The binder covers a patch of β-strands and an adjoining loop on a T9SS type A sorting domain-containing protein from Flavobacteriaceae. The strands mix hydrophobic side chains with lysine and arginine, and the loop presents isoleucine, leucine, glycine and lysine.

Target sequence: MKKNYFFLILLLVTTCFYGQIADDNESSQNSAVQKTKEIKDFKIFPNPVVNGKLYIHTFNNADKKVQLFNILGKEVLNITLRGKELNVSKFDSGVYILKVFEKGSTSIRKLVVK

Starting binder, a helical miniprotein of 77 residues: SEEEEEEELEEILKEFLELSKNASAQEVFSYSQQFSKIIKARAKRAGGRNEKVFERVLERGQRKLSQIILDKLDQQQ

This is the structural model for those sequences.
Amino acid sequence: MKKNYFFLILLLVTTCFYGQIADDNESSQNSAVQKTKEIKDFKIFPNPVVNGKLYIHTFNNADKKVQLFNILGKEVLNITLRGKELNVSKFDSGVYILKVFEKGSTSIRKLVVK
Amino acid sequence: SEEEEEEELEEILKEFLELSKNASAQEVFSYSQQFSKIIKARAKRAGGRNEKVFERVLERGQRKLSQIILDKLDQQQ
């Protein structure tokens, strides 16, 4: 029963969607979920951020792509960070989703800005 | 009609919400991006028709999925 329901859900979504994008994409979409490795030794601090500066620690300490999303899911920041310090002083107080990519690994965290 | 379009979009959202129940925060983040792409693609094909409906469902779905992500991240602590 559960297998048939899952198949029906997938079929309905794909037929409504894919019928329209037949010439769209390359083959790389066939895995529905890719498990991306977590960034080794990933930490952010302070959280909450109270003075506009967030520090991002990773084991590799390499260049990072940093994205920030508000609670509506809108991307409000997308930068390359070449150090450890992220300036968030321009963002309103609130809760955000922080996504960090480093050397093929990805981590996400809840960020609270005060 | 607008009501038929909204019902179809809501059904799409319901499917992603159901998938999100037992998903990790990273998986739900991926579902949110897929949901947004589907809604935007349908809005583009509609050529401006029912624009407010697409905007309304997109915003509501993004908000619901974002809250699920945040809830799951709180559980990870």
């Amino acid at each position: 029963m559960k297998k048939n329901y899952f198949f029906l859900i997938l079929l309905l979504v794909t037929t409504c969607f894919y019928g329209q994008i037949a010439d769209d994409n390359e083959s790389s979409q066939n895995s529905a979920v890719q498990k991306t490795k977590e960034i080794k030794d990933f930490k952010i601090f302070p959280n909450p951020v109270v003075n506009g500066k967030l520090y991002i620690h990773t084991f590799n300490n390499a260049d990072k792509k940093v994205q920030l999303f508000n609670i509506l899911g809108k991307e409000v920041l997308n930068i390359t960070l070449r150090g450890k310090e992220l300036n968030v002083s321009k963002f309103d107080s609130g809760v955000y989703i922080l996504k960090v990519f480093e050397k093929g690994s990805t981590s996400i965290r809840k960020l609270v800005v005060k | 009609s607008e009501e038929e379009e909204e019902e179809e979009l809501e059904e799409i959202l319901k499917e992603f919400l159901e998938l999100s129940k037992n998903a990790s925060a990273q998986e739900v983040f991926s579902y949110s991006q897929q949901f947004s792409k589907i809604i935007k693609a349908r809005a583009k094909r509609a050529g401006g028709r029912n624009e407010k409906v697409f905007e309304r469902v997109l915003e509501r779905g993004q908000r619901k999925l974002s809250q699920i992500i945040l809830d799951k991240l709180d559980q990870q602590q």

All structures and outcomes here are computed, and none is measured. At the start, the binder's second helix sets F29 against target F69, I97 and K99, while its third helix runs from target L72 to target K110. Each mutant is made from the running best and compared with it.

## Mutant 1: Q26P and D74L

What happens when the starting binder takes the swaps Q26P and D74L?

Prediction: Computed binding goes down sharply, and neither swap is kept.

Binder Q26 hydrogen-bonds to target E38 and the backbone of target T106, while binder D74 forms a salt bridge with target K110. The mutant cannot be placed reliably, so its contacts are unknown. Proline may distort helix 2, though the two swaps cannot be judged separately here.

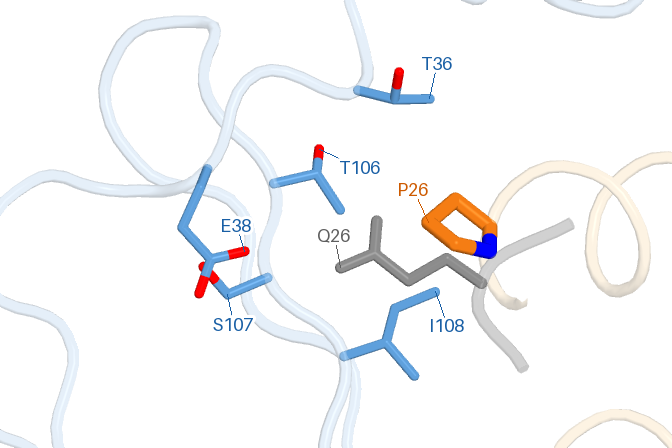
Q26P near target T36, E38, T106 and I108, with the old side chain gray, the new one orange and target residues blue. Throughout, dashed lines are the polar contacts of just the one model drawn; the text goes by what most predictions agree on, which may be fewer bonds.

## Mutant 2: S30N and E51P

How does the binder fare with S30N in helix 2 and E51P in helix 3?

Prediction: This mutant is predicted to bind more tightly and becomes the running best.

Neither original residue has a steady partner. Binder N30 now grazes target V33 and K99, while P51 makes no lasting contact. The binder shifts, its S66 moves a backbone hydrogen bond from target G73 to I71, and its Q26 loses the bond to target E38. These changes do not clearly explain the gain.

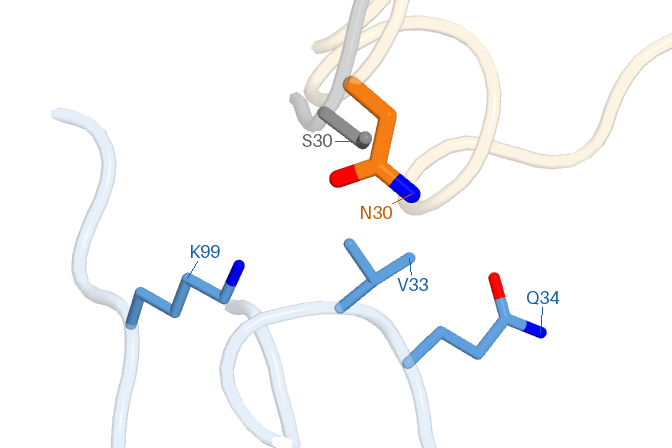
S30N beside target V33, Q34 and K99.

## Mutant 3: E15I and Q67V

What follows if two polar side chains turn hydrophobic, through E15I and Q67V?

Prediction: The pair is predicted to destabilize the complex and is dropped.

Binder I15 reaches target I9, where glutamate had no steady contact, but binder V67 loses glutamine's light touch on target I71. Both new residues branch close to the backbone, which helices tend to disfavor, so that may outweigh the added contact.

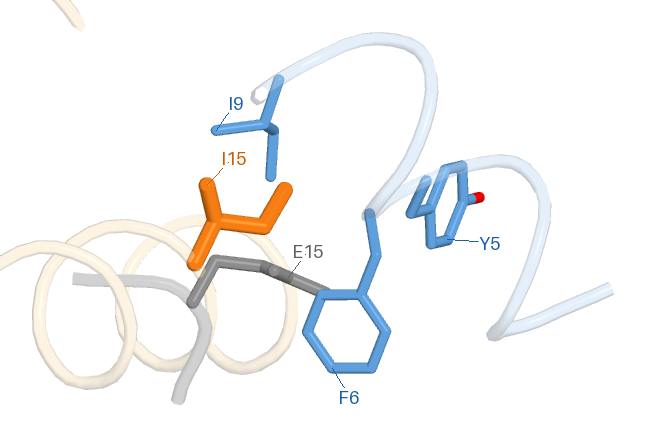
E15I with target Y5, F6 and I9.

## Mutant 4: S36R

Binder S36 has no steady partner on the target. Does S36R matter?

Prediction: Computed binding goes up by a large margin, and R36 joins the running best.

The arginine lies against target G73 and hydrogen-bonds to the backbone of target L72 and G73. Its length and hydrogen-bond donors probably let it engage loop carbonyls beyond serine's reach. This swap stands alone, so it earns the credit, even as binder F29 slips off target I108.

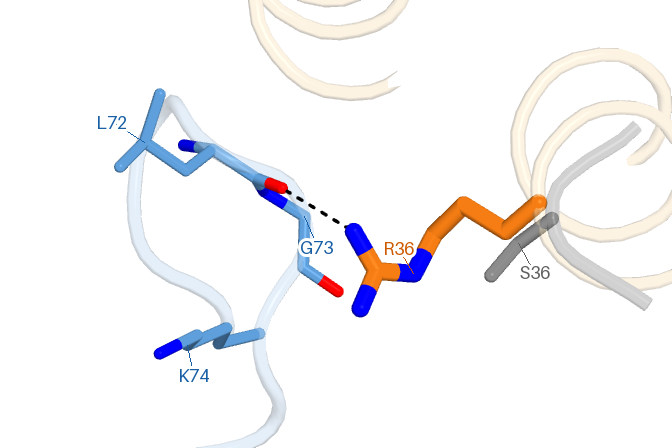
S36R at target L72, G73 and K74.

## Mutant 5: F29L and R36E

Suppose helix 2 receives F29L and R36E. Which way does binding move?

Prediction: The mutant is predicted to bind much more weakly, so the running best stands.

Binder F29 spans target F69, I97 and K99, whereas leucine keeps only F69. Binder E36 loses the loop altogether, as might be expected of a side chain that cannot donate hydrogen bonds to carbonyls. Either loss could contribute.

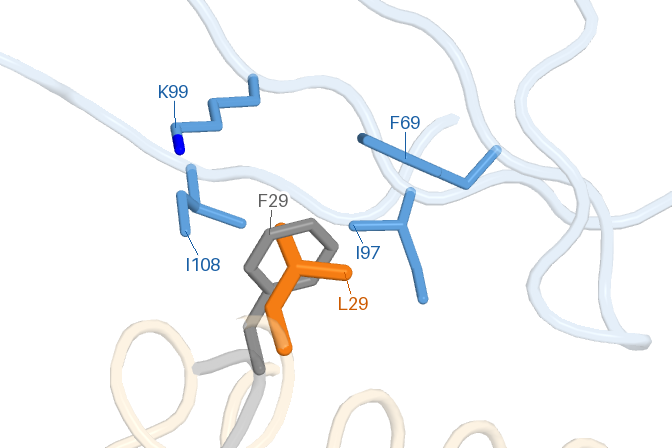
F29L facing target F69, I97, K99 and I108.

## Mutant 6: R63L and L73E

What if helix 3 gives up one charge with R63L and gains another with L73E?

Prediction: Computed binding goes down, and both swaps are left behind.

Binder L63 keeps arginine's contact with target L72 and adds I71. Binder E73 still meets target I108 and forms a salt bridge with R109, but loses leucine's contact with K110. Binder F29 also leaves target I97. The new charge pair may be poor compensation for hydrophobic packing.

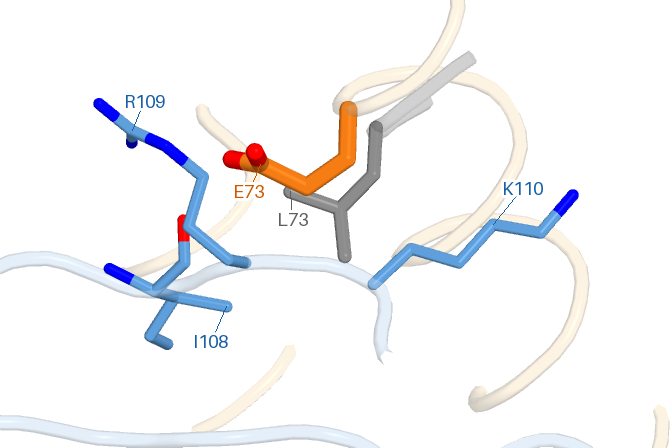
L73E against target I108, R109 and K110.

## Mutant 7: L19Y and R36Y

How do two tyrosines, L19Y and R36Y, affect the complex?

Prediction: They are predicted to destabilize it severely, and neither carries forward.

Binder L19 rests on target Y5 and I9, while its replacement only brushes Y5. Binder Y36 holds none of arginine's contacts with target L72 and G73. Losing those backbone bonds is a likely cause, consistent with mutant 5, though both mutants carry a second swap.

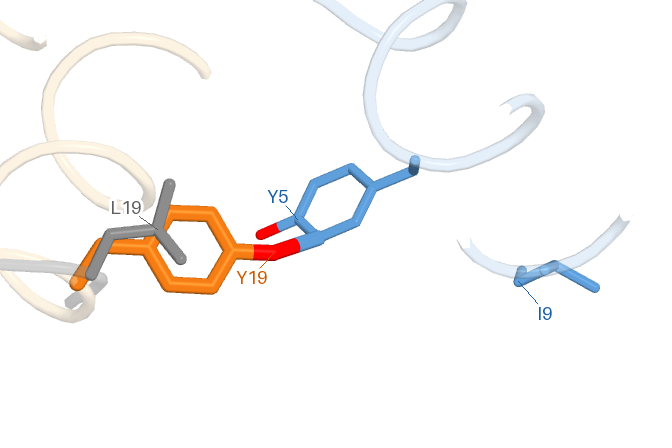
L19Y near target Y5 and I9.

## Mutant 8: F29W and I69L

F29W keeps an aromatic ring and I69L keeps an aliphatic chain. What is their joint effect?

Prediction: This design is predicted to bind more weakly and is set aside.

Binder W29 retains target F69, I97 and K99 and adds I108. Binder L69 sits on target I97, as isoleucine does. The contacts do not explain the decline, though the altered shapes may fit less comfortably.

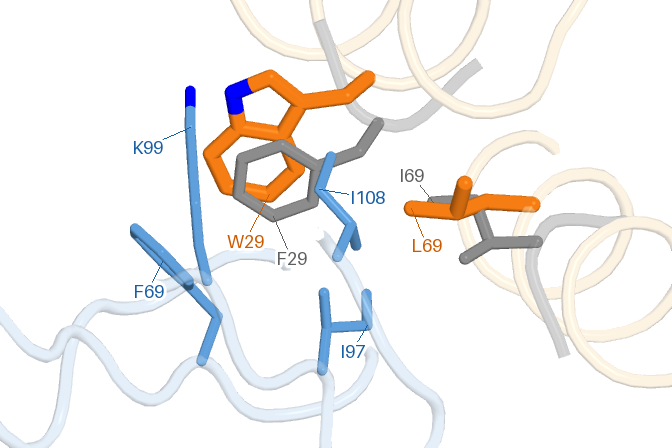
F29W and I69L with target F69, I97, K99 and I108.

## Mutant 9: N22D and Q26H

What comes of N22D in a binder loop together with Q26H?

Prediction: Computed binding is essentially unchanged, and so is the running best.

Binder position 22 has no steady contact in either form. Binder Q26 by now only skims target T36, T106, S107 and I108, and histidine settles on T106. That exchange appears to count for little.

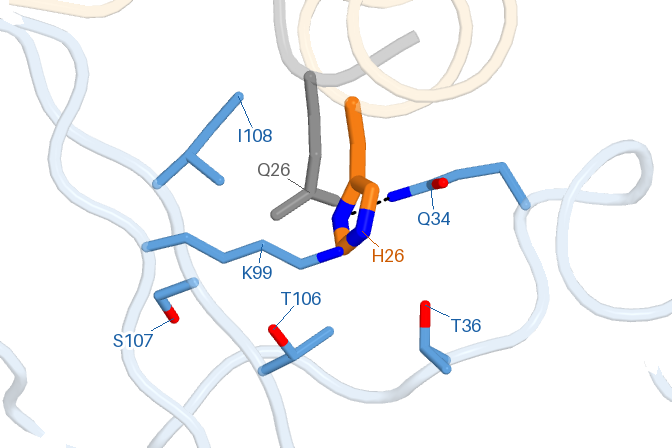
Q26H beside target T36, T106, S107 and I108.

## Mutant 10: L73Y

How does the interface respond to a larger side chain, L73Y?

Prediction: The swap is predicted to destabilize the complex greatly, and L73 stays.

Binder L73 nestles against target I108, R109 and K110, where the long stems of the charged residues can offer nonpolar surface. With tyrosine, no trustworthy arrangement of the complex emerges. Its rigid ring and hydroxyl may not suit the space that leucine fills.

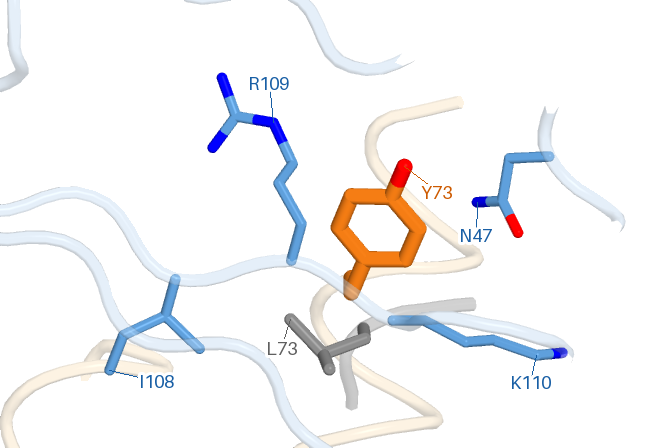
L73Y near target N47, I108, R109 and K110.

## Mutant 11: Q26M and Q62M

What happens when two glutamines become methionines, Q26M and Q62M?

Prediction: Together they are predicted to stabilize the complex, and both enter the running best.

Binder M26 turns glancing contacts into packing along target T106, S107 and I108, plausibly because a flexible nonpolar chain suits that strand. Binder M62 keeps target L72 but gives up G73. Elsewhere, binder Q33 gains target F69 and a backbone hydrogen bond to G73, binder R36 reaches target K74, and binder E59 leaves target L72. Neither swap can claim the gain alone.

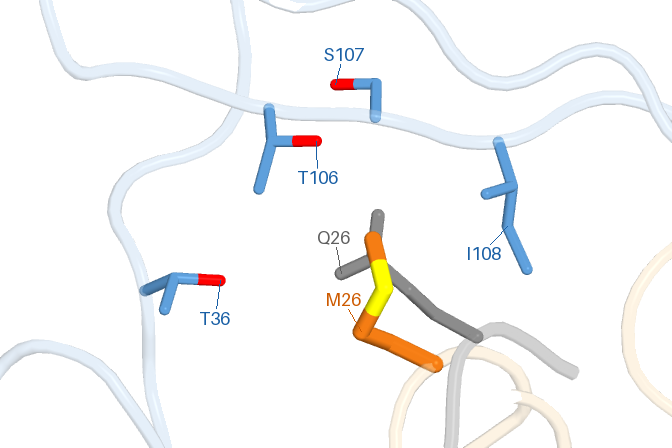
Q26M along target T36, T106, S107 and I108.

## Mutant 12: I12W and I38Q

Does replacing two isoleucines, with I12W and I38Q, change anything?

Prediction: The mutant is predicted to bind about as tightly as before and is not adopted.

Neither isoleucine has a steady partner. Binder W12 grazes target Q20 and binder Q38 grazes target I21, contacts that seem too faint to matter.

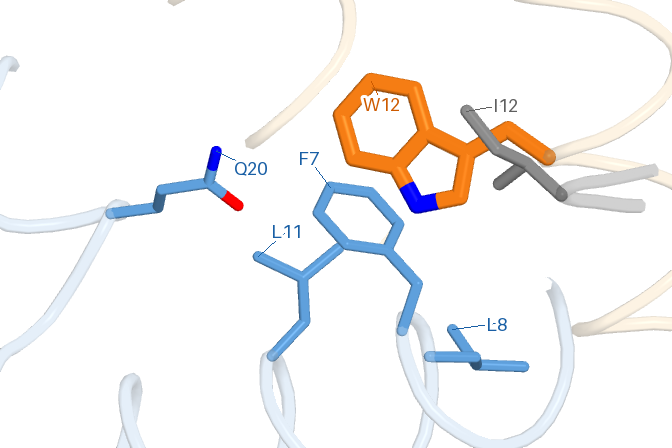
I12W with target F7, L8, L11 and Q20.

## Mutant 13: E8K and I12M

What about a charge reversal in helix 1, E8K, paired with I12M?

Prediction: Computed binding holds roughly level, leaving the running best in place.

Neither binder position engages the target steadily before or after, which probably explains the indifference.

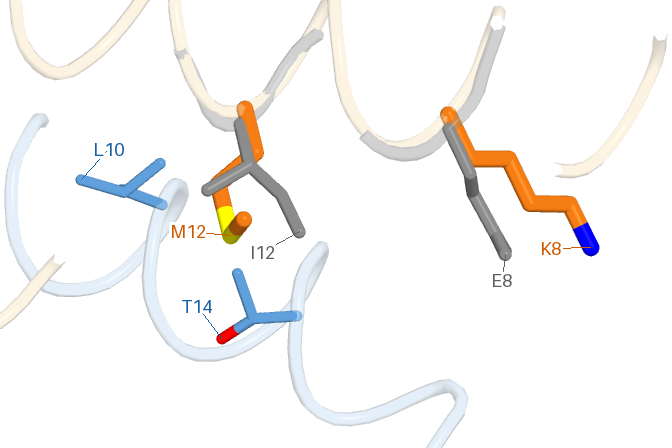
I12M and E8K near target L10 and T14, with the old binder laid onto the new pose.

## Mutant 14: Q34V and L73Q

Q34V removes a glutamine and L73Q introduces one. Where does the balance fall?

Prediction: Computed binding goes down steeply, and the pair is discarded.

The binder adopts a different pose. Its V34 meets target V13 and F17, where glutamine had no steady contact, but its Q73 loses target I108, R109 and K110 and merely brushes V112. Given mutant 10, losing leucine is the likelier cause.

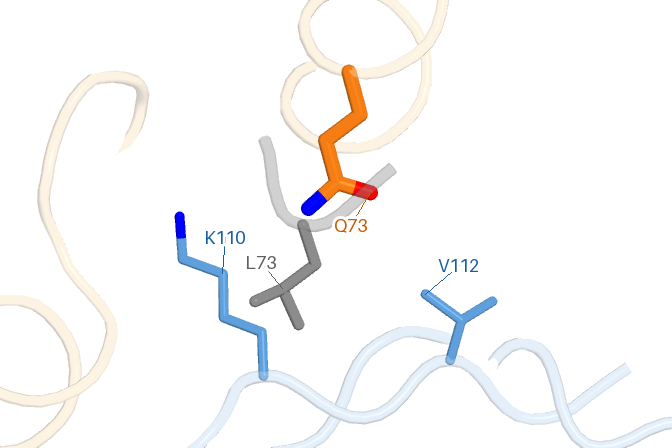
L73Q near target K110 and V112, with the old binder laid onto the new pose.

## Mutant 15: I12L and D74Y

How does the design fare with I12L and D74Y?

Prediction: The complex is predicted to be about as stable as before, and neither swap is retained.

Binder position 12 remains without a partner. Binder Y74 gives up aspartate's salt bridge to target K110 and finds no steady substitute, suggesting that this bridge contributes little. That also casts more suspicion on the proline in mutant 1.

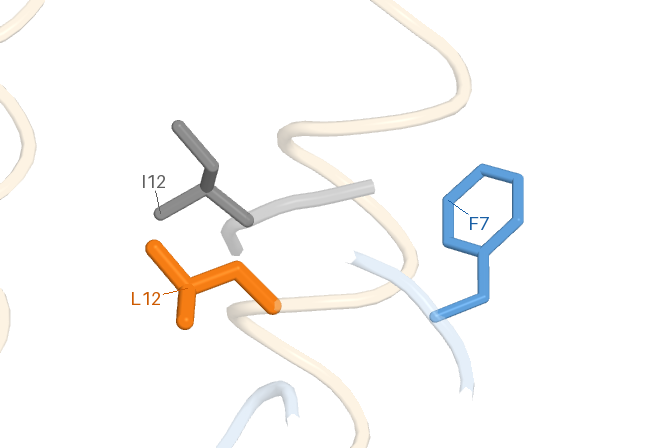
I12L near target F7.

## Mutant 16: Q34F and K37W

What do two aromatic swaps on helix 2, Q34F and K37W, bring?

Prediction: Computed binding hardly moves, so the running best stays.

Binder F34 gains a contact with target V13, while position 37 stays unengaged. That contact lies outside the main patch of strands and loop and apparently adds little.

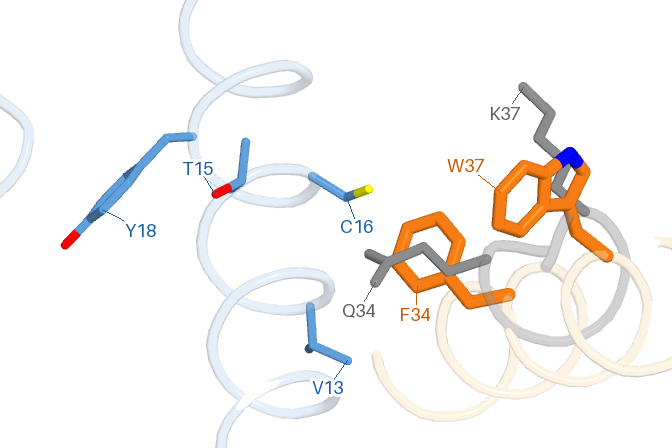
Q34F and K37W with target V13, T15, C16 and Y18.

## Mutant 17: Q77N

Does shortening the binder's C-terminal side chain with Q77N have an effect?

Prediction: Predicted binding remains about the same, and Q77 is kept.

Neither amide holds on to the target, so there is probably little to gain or lose.

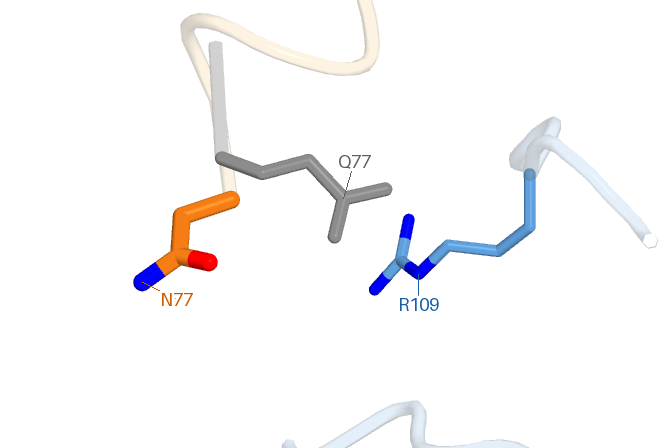
Q77N near target R109.

## Mutant 18: E15F and L70M

What results from combining E15F with L70M?

Prediction: There is no appreciable change in computed binding, and the swaps are not carried forward.

Binder F15 finds target L8 and L12, where glutamate had no steady partner. Binder M70 keeps leucine's contacts with target V95 and K110 and adds I97. Methionine seems tolerated, but the extra contacts bring no evident benefit.

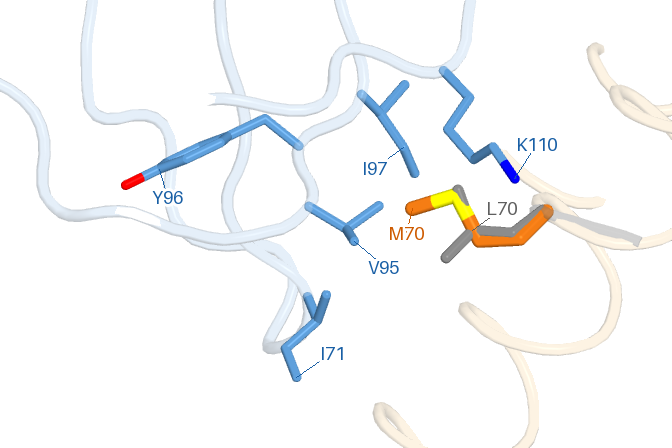
L70M among target I71, V95, Y96, I97 and K110.

## Mutant 19: M62L and L70I

M62L and L70I each trade one hydrophobic residue for another. How does the complex respond?

Prediction: The mutant is predicted to bind far more weakly, and neither swap survives.

Binder I70 still meets target V95 and K110, but binder L62 only skims target I71 and L72, whereas methionine rests on L72. Binder Q33 loses target F69 and its hydrogen bond to G73, and binder R36 comes off G73 too. A loosened hold on the loop may explain the fall, though either swap could be responsible.

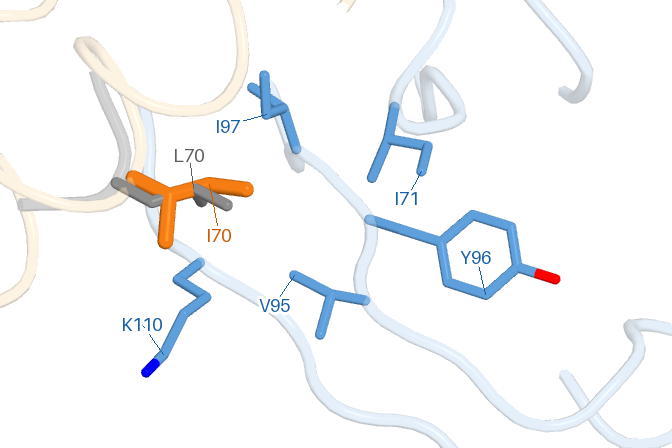
L70I among target I71, V95, Y96, I97 and K110.

## What this target wants

The overall best is mutant 11, which carries Q26M, S30N, S36R, E51P and Q62M. It is predicted to bind far more tightly than the start, with a confidently modelled interface.

Final sequence: SEEEEEEELEEILKEFLELSKNASAMEVFNYSQQFRKIIKARAKRAGGRNPKVFERVLERGMRKLSQIILDKLDQQQ

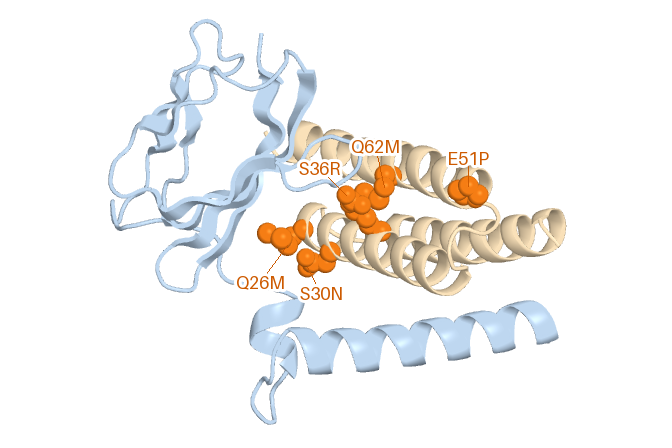
The whole final complex, with the target pale blue, the binder pale orange and side chains that differ from the start as orange spheres.

On the target's strands, the predictions favor hydrophobic side chains of particular shapes. Binder F29 covers target F69, I97 and K99, binder I69 meets target I97, and binder L73 fits against target I108, R109 and K110. Leucine or methionine suits binder position 70, over target V95, and methionine appears to suit position 26, along target T106 to I108.

At the target's loop, they favor hydrogen bonds to the backbone with packing alongside. Arginine at binder position 36 gives the clearest single gain and ends up against target G73 and K74. Binder Q33 and S66 bond to the loop backbone, while binder M62 and R63 lie against target L72.

The predictions argue against tyrosine or a polar residue at binder position 73. With less certainty, because the swaps come in pairs, they also disfavor proline at 26, resizing F29, replacing R36, and combining M62L with L70I. Extra contacts with the target's N-terminal stretch bring no computed gain, so the favored binder fits the strands closely and keeps hold of the neighboring loop.